# Reading a nanobody interface with a DUF4939 protein

The starting design was a 121-residue nanobody (VHH) modelled against a DUF4939 domain-containing protein from *Sphaeramia orbicularis*.

Target sequence: MNQLSVQIAQSSLTQVQVPAQPAEPVPSVSSARVPDEPNIPPPNKYSGNPETCRNFFTQIQLIIEAQPRRFSNDSAKIAYVASLLEGPPLSYFNALLEQESPVARSYSRLCAELKRVYDHPVRGWASGG

Starting nanobody: QWQLVESGGGLVQAGGSLRLSCTASGRTLDTLGDGWYRQTAGNEREWVAFILFEGQTNYADSVKGRFTISRDNAKNTVYLQMNSLKPEDTAVYYCARLARLEDEPRPRQYWGQGTPVTVSS

Backbone model:
């Protein structure tokens, strides 16, 4: 059984700096101001409820699209998603990381995989009716 | 050809205790972890507790210190010990397992039918 890598996700959180833009330390374009991106509060953490799975990932995508400088690469997007996982989906993400799965290195693949697992739950066959 | 079956729910007075059980029957699954969720009428399902196959546990803040999740691998059973119960704990409790089915390369989340718990004041 794969170990939970909560420490890795928490390290990603602490390593996901809201950068004071280390890549742009010199605002030599002071006459051409670049507006700040909107400050959008994050959604609640996702813990695997199938009924809210689509809404969670839709909200994540909208935030990512509104903040393109903050989310300039897949690593930043993945760290953001992981910071908003808890419980079972965080455990699954950590298992993917531990196995060095390429799914854990692609934002689009990670989101699709988590939706596959949690948006489409399987119930055991029972009388149900 | 397998299922998750919850049991142990019922009516209990505030301050009391219950132990829920979730037993998997049928074929052996490659299990990564087991969890409990709960749902009250008109509300979204809420995560309660999770235990990795290796034994590490996590809890929602609302139950931390009162609820304990554990697993008996020989019986393929996960337990939720619920102490110091409050009326706010009234819900249908669902067991969920993250596991690979035979012939599946990737895991899926599997759910039980739910067991109702009522905590009276």
């Amino acid at each position: 059984m794969n170990q939970l890598s909560v420490q890795i996700a928490q390290s990603s959180l602490t390593q996901v700096q809201v950068p004071a833009q280390p890549a742009e330390p010199v605002p030599s374009v002071s006459s051409a101001r670049v507006p700040d991106e909107p400050n959008i509060p994050p959604p609640n953490k996702y813990s695997g409820n199938p009924e809210t799975c689509r809404n969670f990932f839709t909200q994540i995508q909208l935030i990512i699209e509104a903040q393109p400088r903050r989310f300039s690469n897949d690593s930043a997007k993945i760290a953001y998603v992981a910071s908003l996982l808890e419980g079972p989906p965080l455990s699954y993400f950590n298992a993917l990381l531990e196995q060095e799965s390429p799914v854990a290195r692609s934002y689009s693949r990670l989101c699709a995989e988590l939706k596959r697992v949690y948006d489409h739950p399987v119930r055991g066959w029972a009388s149900g009716g | 050809q397998w299922q998750l079956v919850e049991s142990g729910g019922g009516l209990v007075q505030a301050g009391g205790s219950l132990r829920l059980s979730c037993t998997a029957s049928g074929r052996t699954l490659d299990t990564l972890g087991d969890g409990w969720y709960r749902q009250t009428a008109g509300n979204e399902r809420e995560w309660v507790a999770f235990i990795l196959f290796e034994g590490q546990t996590n809890y929602a803040d609302s139950v931390k210190g009162r609820f304990t999740i554990s697993r008996d691998n020989a019986k393929n059973t996960v337990y939720l010990q619920m102490n110091s119960l409050k009326p706010e704990d009234t819900a249908v409790y669902y067991c969920a397992r993250l596991a690979r089915l035979e012939d599946e390369p990737r895991p899926r989340q599997y759910w039980g039918q739910g067991t109702p718990v009522t905590v009276s004041s």

The nanobody sat against the target with both its framework and its CDR loops. Framework residues Tyr37 and Trp47, with Phe50 of CDR2, gathered around target Pro88. CDR3 lay along target Tyr92, Arg116, Val117 and Tyr118, while binder Gln109 and Trp111 formed backbone hydrogen bonds with Val122 in a target loop.

Numbering is sequential along each chain and follows no antibody scheme, and every change was made in the binder. All structures and outcomes came from computational prediction and scoring, with nothing measured in the lab.

## 1. p.Gln56Lys

The change p.Gln56Lys in CDR2 was predicted to diminish binding relative to the start. Gln56 had no consistent partner on the target, and the lysine variant could not be placed reliably. The change added positive charge, but the contacts did not explain the loss.

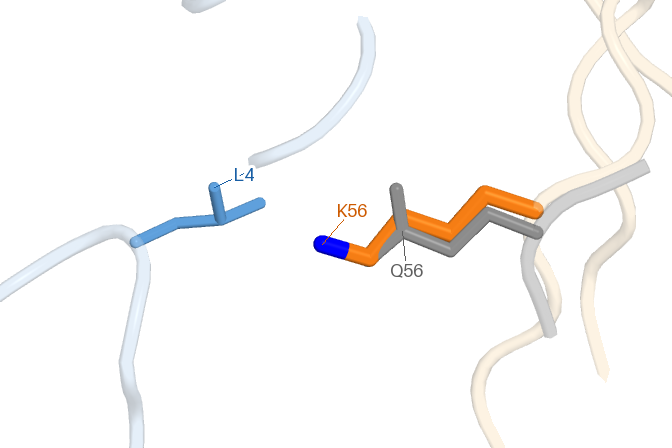
The p.Gln56Lys site with target Leu4, showing the old side chain in gray, the new one in orange and the target in blue. Each close-up shows one of several predicted models, with close polar atoms joined by dashes; the description keeps to bonds found in a majority of the models.

## 2. p.Leu98Ile + p.Tyr110Phe

The CDR3 pair p.Leu98Ile + p.Tyr110Phe was far inferior to the start by the score. Leu98 had rested against target Tyr92, and Tyr110 against target Val122. Moving a methyl branch and removing a hydroxyl left the binding arrangement uncertain, though this trial alone could not apportion the blame.

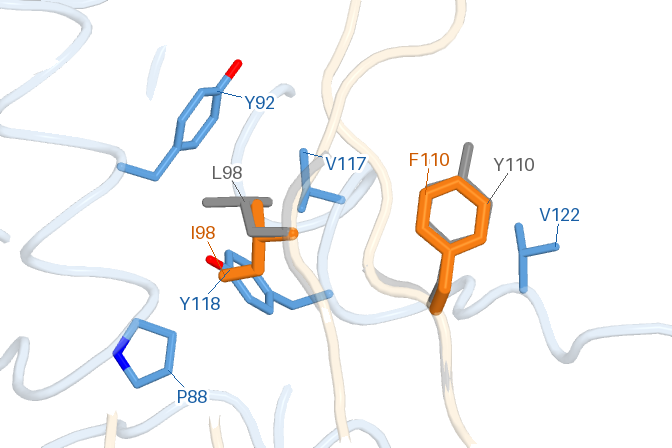
The p.Leu98Ile + p.Tyr110Phe variant overlaid on the earlier pose, with target Pro88, Tyr92, Val117, Tyr118 and Val122.

## 3. p.Thr31Ile + p.Gln56Phe

Combining p.Thr31Ile + p.Gln56Phe, in CDR1 and CDR2, was expected to hurt greatly. Neither polar residue had held a lasting contact, and the more hydrophobic variant gave no dependable complex. The cause remained unclear, and the start stayed the running best.

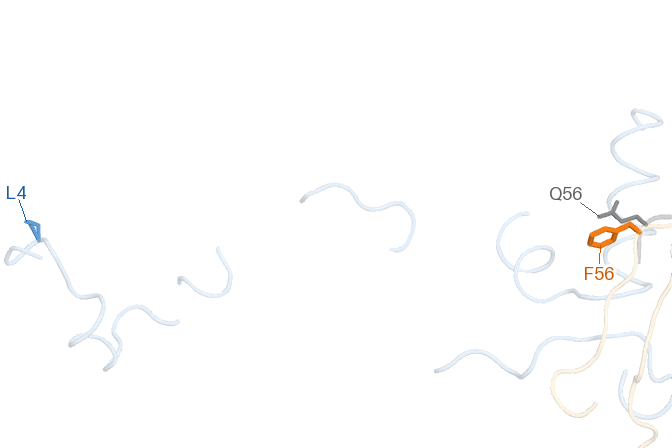
The p.Gln56Phe site with target Leu4.

## 4. p.Gly33Gln

In CDR1, p.Gly33Gln was predicted to boost binding greatly, and this variant became the running best. Glycine had offered the target no regular contact, whereas glutamine lay against target Pro88 and hydrogen-bonded to its backbone. A longer side chain ending in an amide probably bridged a gap that glycine left open.

Elsewhere, binder Phe50 gained contact with target Gly87, and binder Arg45 settled against target Asn49 and no longer sat near the like charge of target Arg123. Binder Trp111 lost contact with target Pro121.

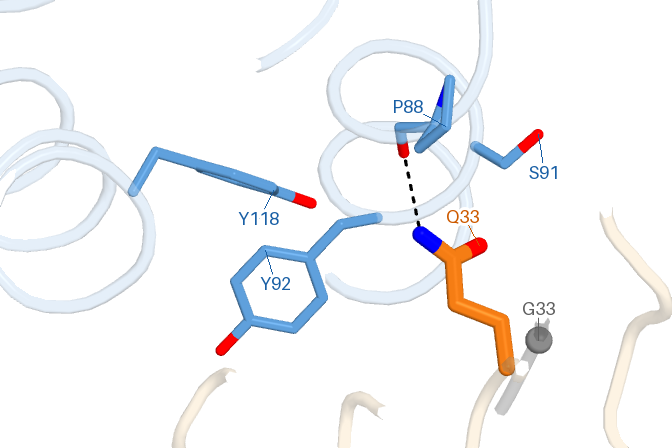
The p.Gly33Gln site with target Pro88, Ser91, Tyr92 and Tyr118.

## 5. p.Leu98Ile

Made alone, p.Leu98Ile was far inferior to the running best by the score. This CDR3 leucine had nestled against target Tyr92 and Val117, and with isoleucine no convincing placement emerged. The two residues are isomers, so shape was the likely issue: isoleucine branches closer to the backbone. This change might also have accounted for the loss in trial 2.

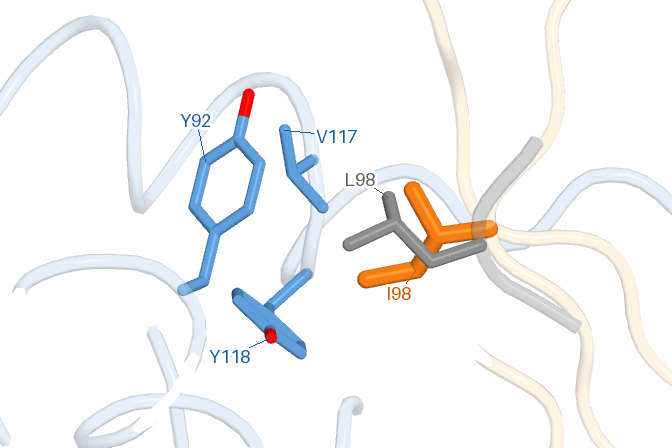
The p.Leu98Ile site with target Tyr92, Val117 and Tyr118.

## 6. p.Leu32Pro

The CDR1 change p.Leu32Pro was expected to hurt severely. Leu32 had only grazed target Tyr92, yet the variant's position on the target became uncertain. Proline restricts the backbone and lacks an amide hydrogen, so it may have distorted the loop that presented binder Gln33.

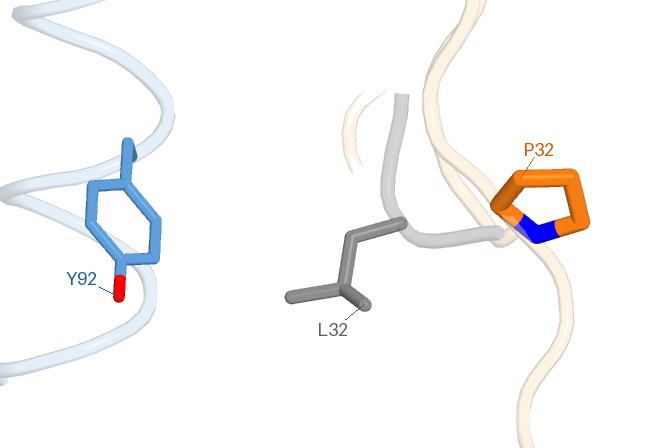
The p.Leu32Pro variant overlaid on the earlier pose, with target Tyr92.

## 7. p.Gln109Met

In CDR3, p.Gln109Met was predicted to diminish binding. Like glutamine, methionine lay against target Val117 and Tyr118. Two contacts from the starting design even returned: this position's backbone hydrogen bond to target Val122, and binder Trp111 against target Pro121. The contacts therefore did not account for the decline.

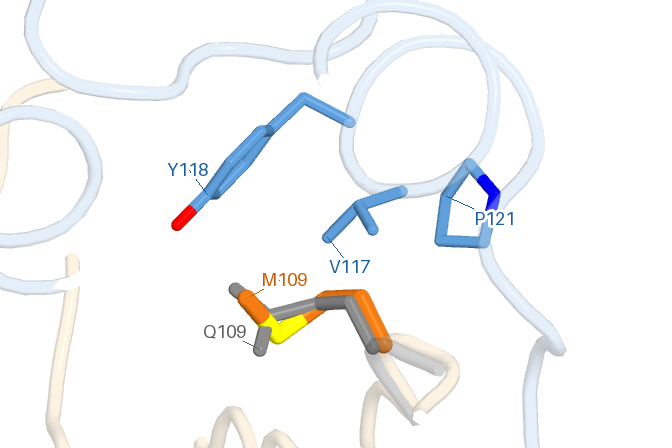
The p.Gln109Met site with target Val117, Tyr118 and Pro121.

## 8. p.Gln33Pro

By the score, p.Gln33Pro was far inferior to the running best. It removed the glutamine that had hydrogen-bonded to target Pro88, and no trustworthy complex was obtained. Proline has no hydrogen-bond donor and may also have strained CDR1.

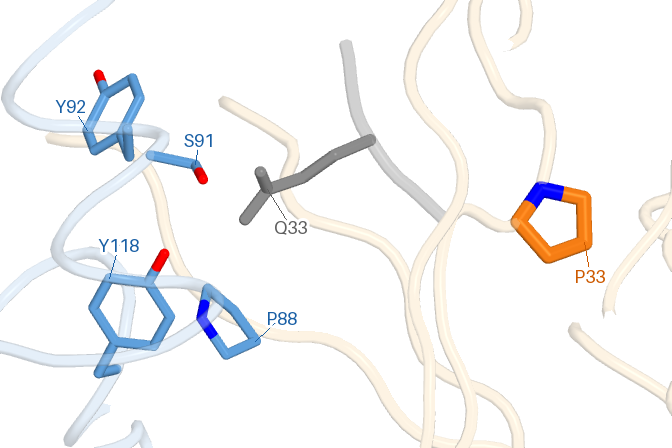
The p.Gln33Pro variant overlaid on the earlier pose, with target Pro88, Ser91, Tyr92 and Tyr118.

## 9. p.Gln109Trp

The change p.Gln109Trp was predicted to diminish binding sharply. Glutamine had fitted beside target Val117 and Tyr118, but the tryptophan variant had no well-defined placement. Its rigid indole ring was plausibly too bulky for that space.

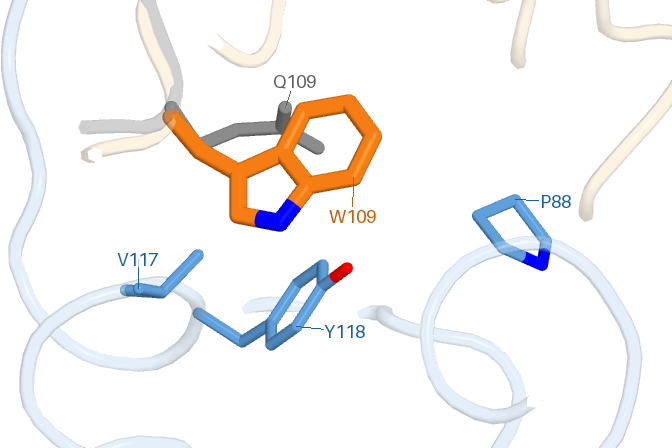
The p.Gln109Trp variant overlaid on the earlier pose, with target Pro88, Val117 and Tyr118.

## 10. p.Arg108Phe

The CDR3 change p.Arg108Phe was expected to help, and it joined Gln33 in the running best. Arg108 had put a positive charge near target Arg116, whereas phenylalanine leaned against target Arg116 and His120. Relief of repulsion, the new aromatic contact, or both could explain the gain. It came even though binder Arg106 lost its salt bridge to target Glu113.

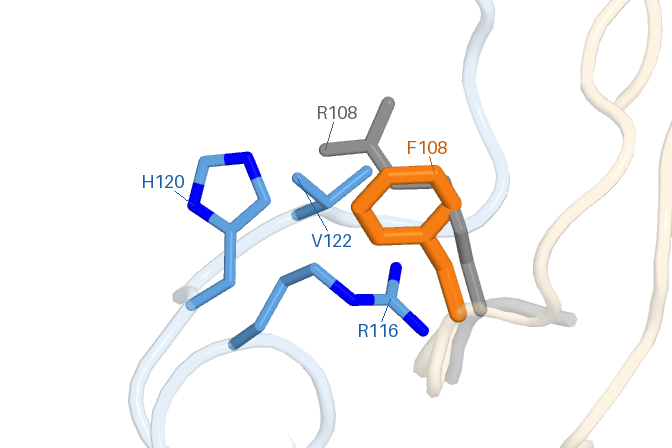
The p.Arg108Phe site with target Arg116, His120 and Val122.

## 11. p.Arg106Gln

Also in CDR3, p.Arg106Gln was about level with the running best by the score and was not kept. Arg106 had lain against target Arg116 despite their like charges, while glutamine only brushed target Glu113 and Arg116. Reduced repulsion and reduced contact may have cancelled out.

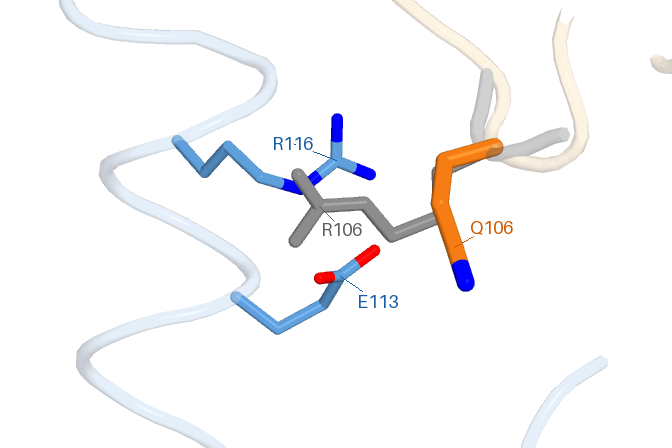
The p.Arg106Gln site with target Glu113 and Arg116.

## 12. p.Phe50Leu + p.Phe53Lys

The CDR2 pair p.Phe50Leu + p.Phe53Lys was predicted to boost binding, and both changes were carried forward. Leu50 kept the contacts with target Gly87 and Pro88 but gave up the one with Ser91. Position 53 had no persistent target partner before or after. A smaller side chain may have suited the Pro88 patch, or lysine may have suited a site outside the interface, but neither change was tested alone.

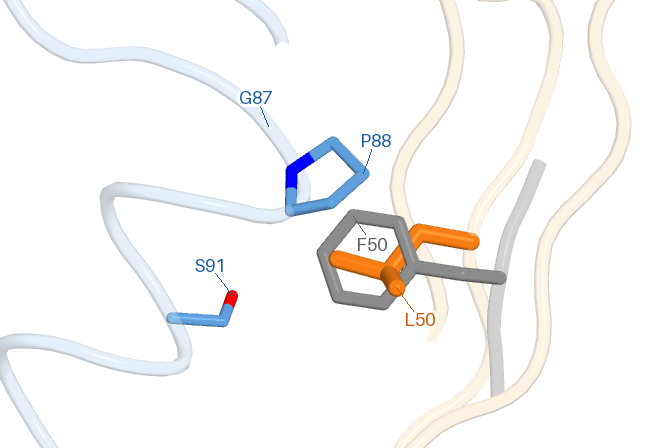
The p.Phe50Leu site with target Gly87, Pro88 and Ser91.

## 13. p.Gln33Gly

The reversion p.Gln33Gly was inferior by the score. In the running best, Gln33 had touched target Pro88 and hydrogen-bonded both to its backbone and to target Tyr118. Glycine lost all of this, and a new hydrogen bond from binder Gln39 to target Glu51 apparently did not compensate. The result supported trial 4 in a different sequence background.

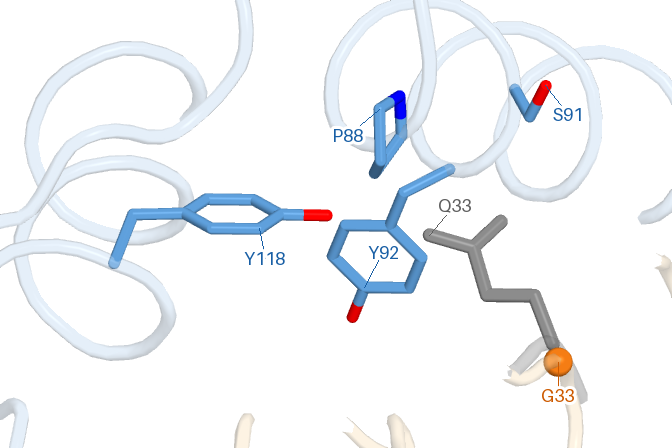
The p.Gln33Gly site with target Pro88, Ser91, Tyr92 and Tyr118.

## 14. p.Leu32Ile + p.Gln109His

Together, p.Leu32Ile + p.Gln109His were expected to hurt. Ile32 still met target Tyr92, and His109 still met target Val117 and Tyr118 while adding a backbone hydrogen bond to target Val122. Binder Phe108 also reached that valine. These contacts offered no clear reason for the loss, which could have come from either change.

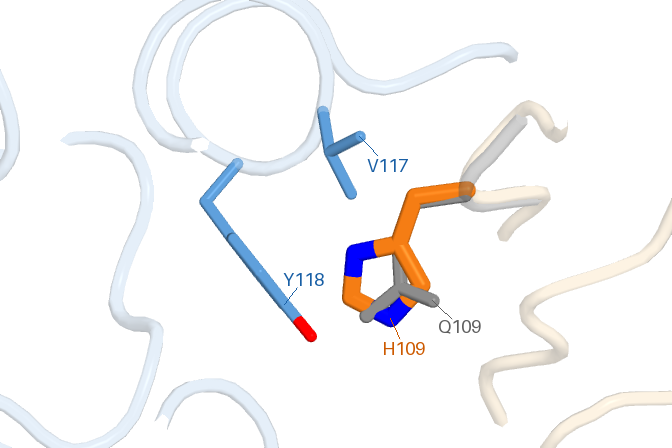
The p.Gln109His site with target Val117 and Tyr118.

## 15. p.Pro107Ile

In CDR3, p.Pro107Ile was predicted to leave binding about the same, so proline stayed. Isoleucine lost the contact with target Tyr92 but preserved the backbone hydrogen bond to target Arg116. The backbone may have mattered more here than the side chain.

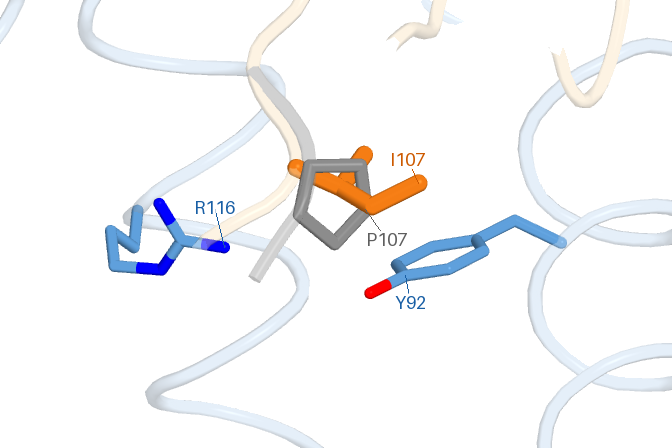
The p.Pro107Ile site with target Tyr92 and Arg116.

## The overall best design

The best design carried p.Gly33Gln + p.Phe50Leu + p.Phe53Lys + p.Arg108Phe. It was far superior to the start by the score, and its interface was predicted with confidence. In that model, binder Arg106 again formed a salt bridge with target Glu113, while binder Phe108 was not among the consistent contacts.

Final nanobody: QWQLVESGGGLVQAGGSLRLSCTASGRTLDTLQDGWYRQTAGNEREWVALILKEGQTNYADSVKGRFTISRDNAKNTVYLQMNSLKPEDTAVYYCARLARLEDEPRPFQYWGQGTPVTVSS

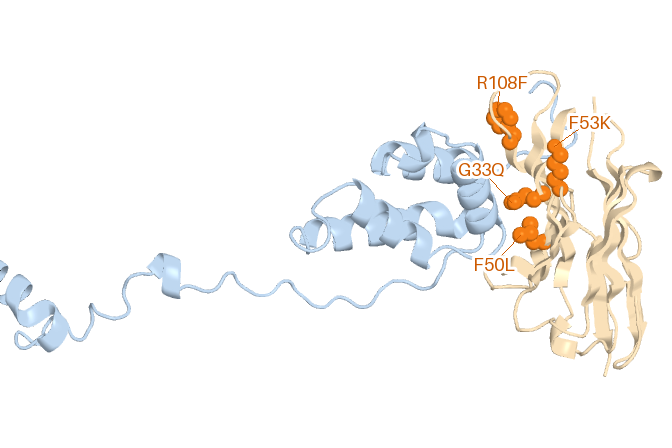
The whole final complex, with the target pale blue, the binder pale orange and side chains that differ from the start as orange spheres.

## What this target wants from a binder

Around target Pro88, the predictions favored glutamine at binder position 33, able to hydrogen-bond to the target's Pro88 backbone and Tyr118. Aromatic Tyr37 and Trp47 of the binder shared this patch with Leu50, which was favored in combination with Lys53. Binder Trp2, Gln3 and Trp111 paired their backbones with the target loop from Val122 to Trp125, although these framework residues were never varied.

Along target Tyr92, Val117 and Tyr118, the predictions favored leucine at binder position 98 and glutamine at 109. Near target Arg116, they preferred neutral, aromatic phenylalanine to arginine at binder position 108, and tolerated glutamine at 106 or isoleucine at 107.

The binder choices they disfavored were proline at 32 or 33, glycine at 33, lysine at 56, isoleucine at 98, and methionine or tryptophan at 109. Isoleucine at 31 or 32, phenylalanine at 56 or 110, and histidine at 109 appeared only in unfavorable pairs, so their individual effects remained unresolved.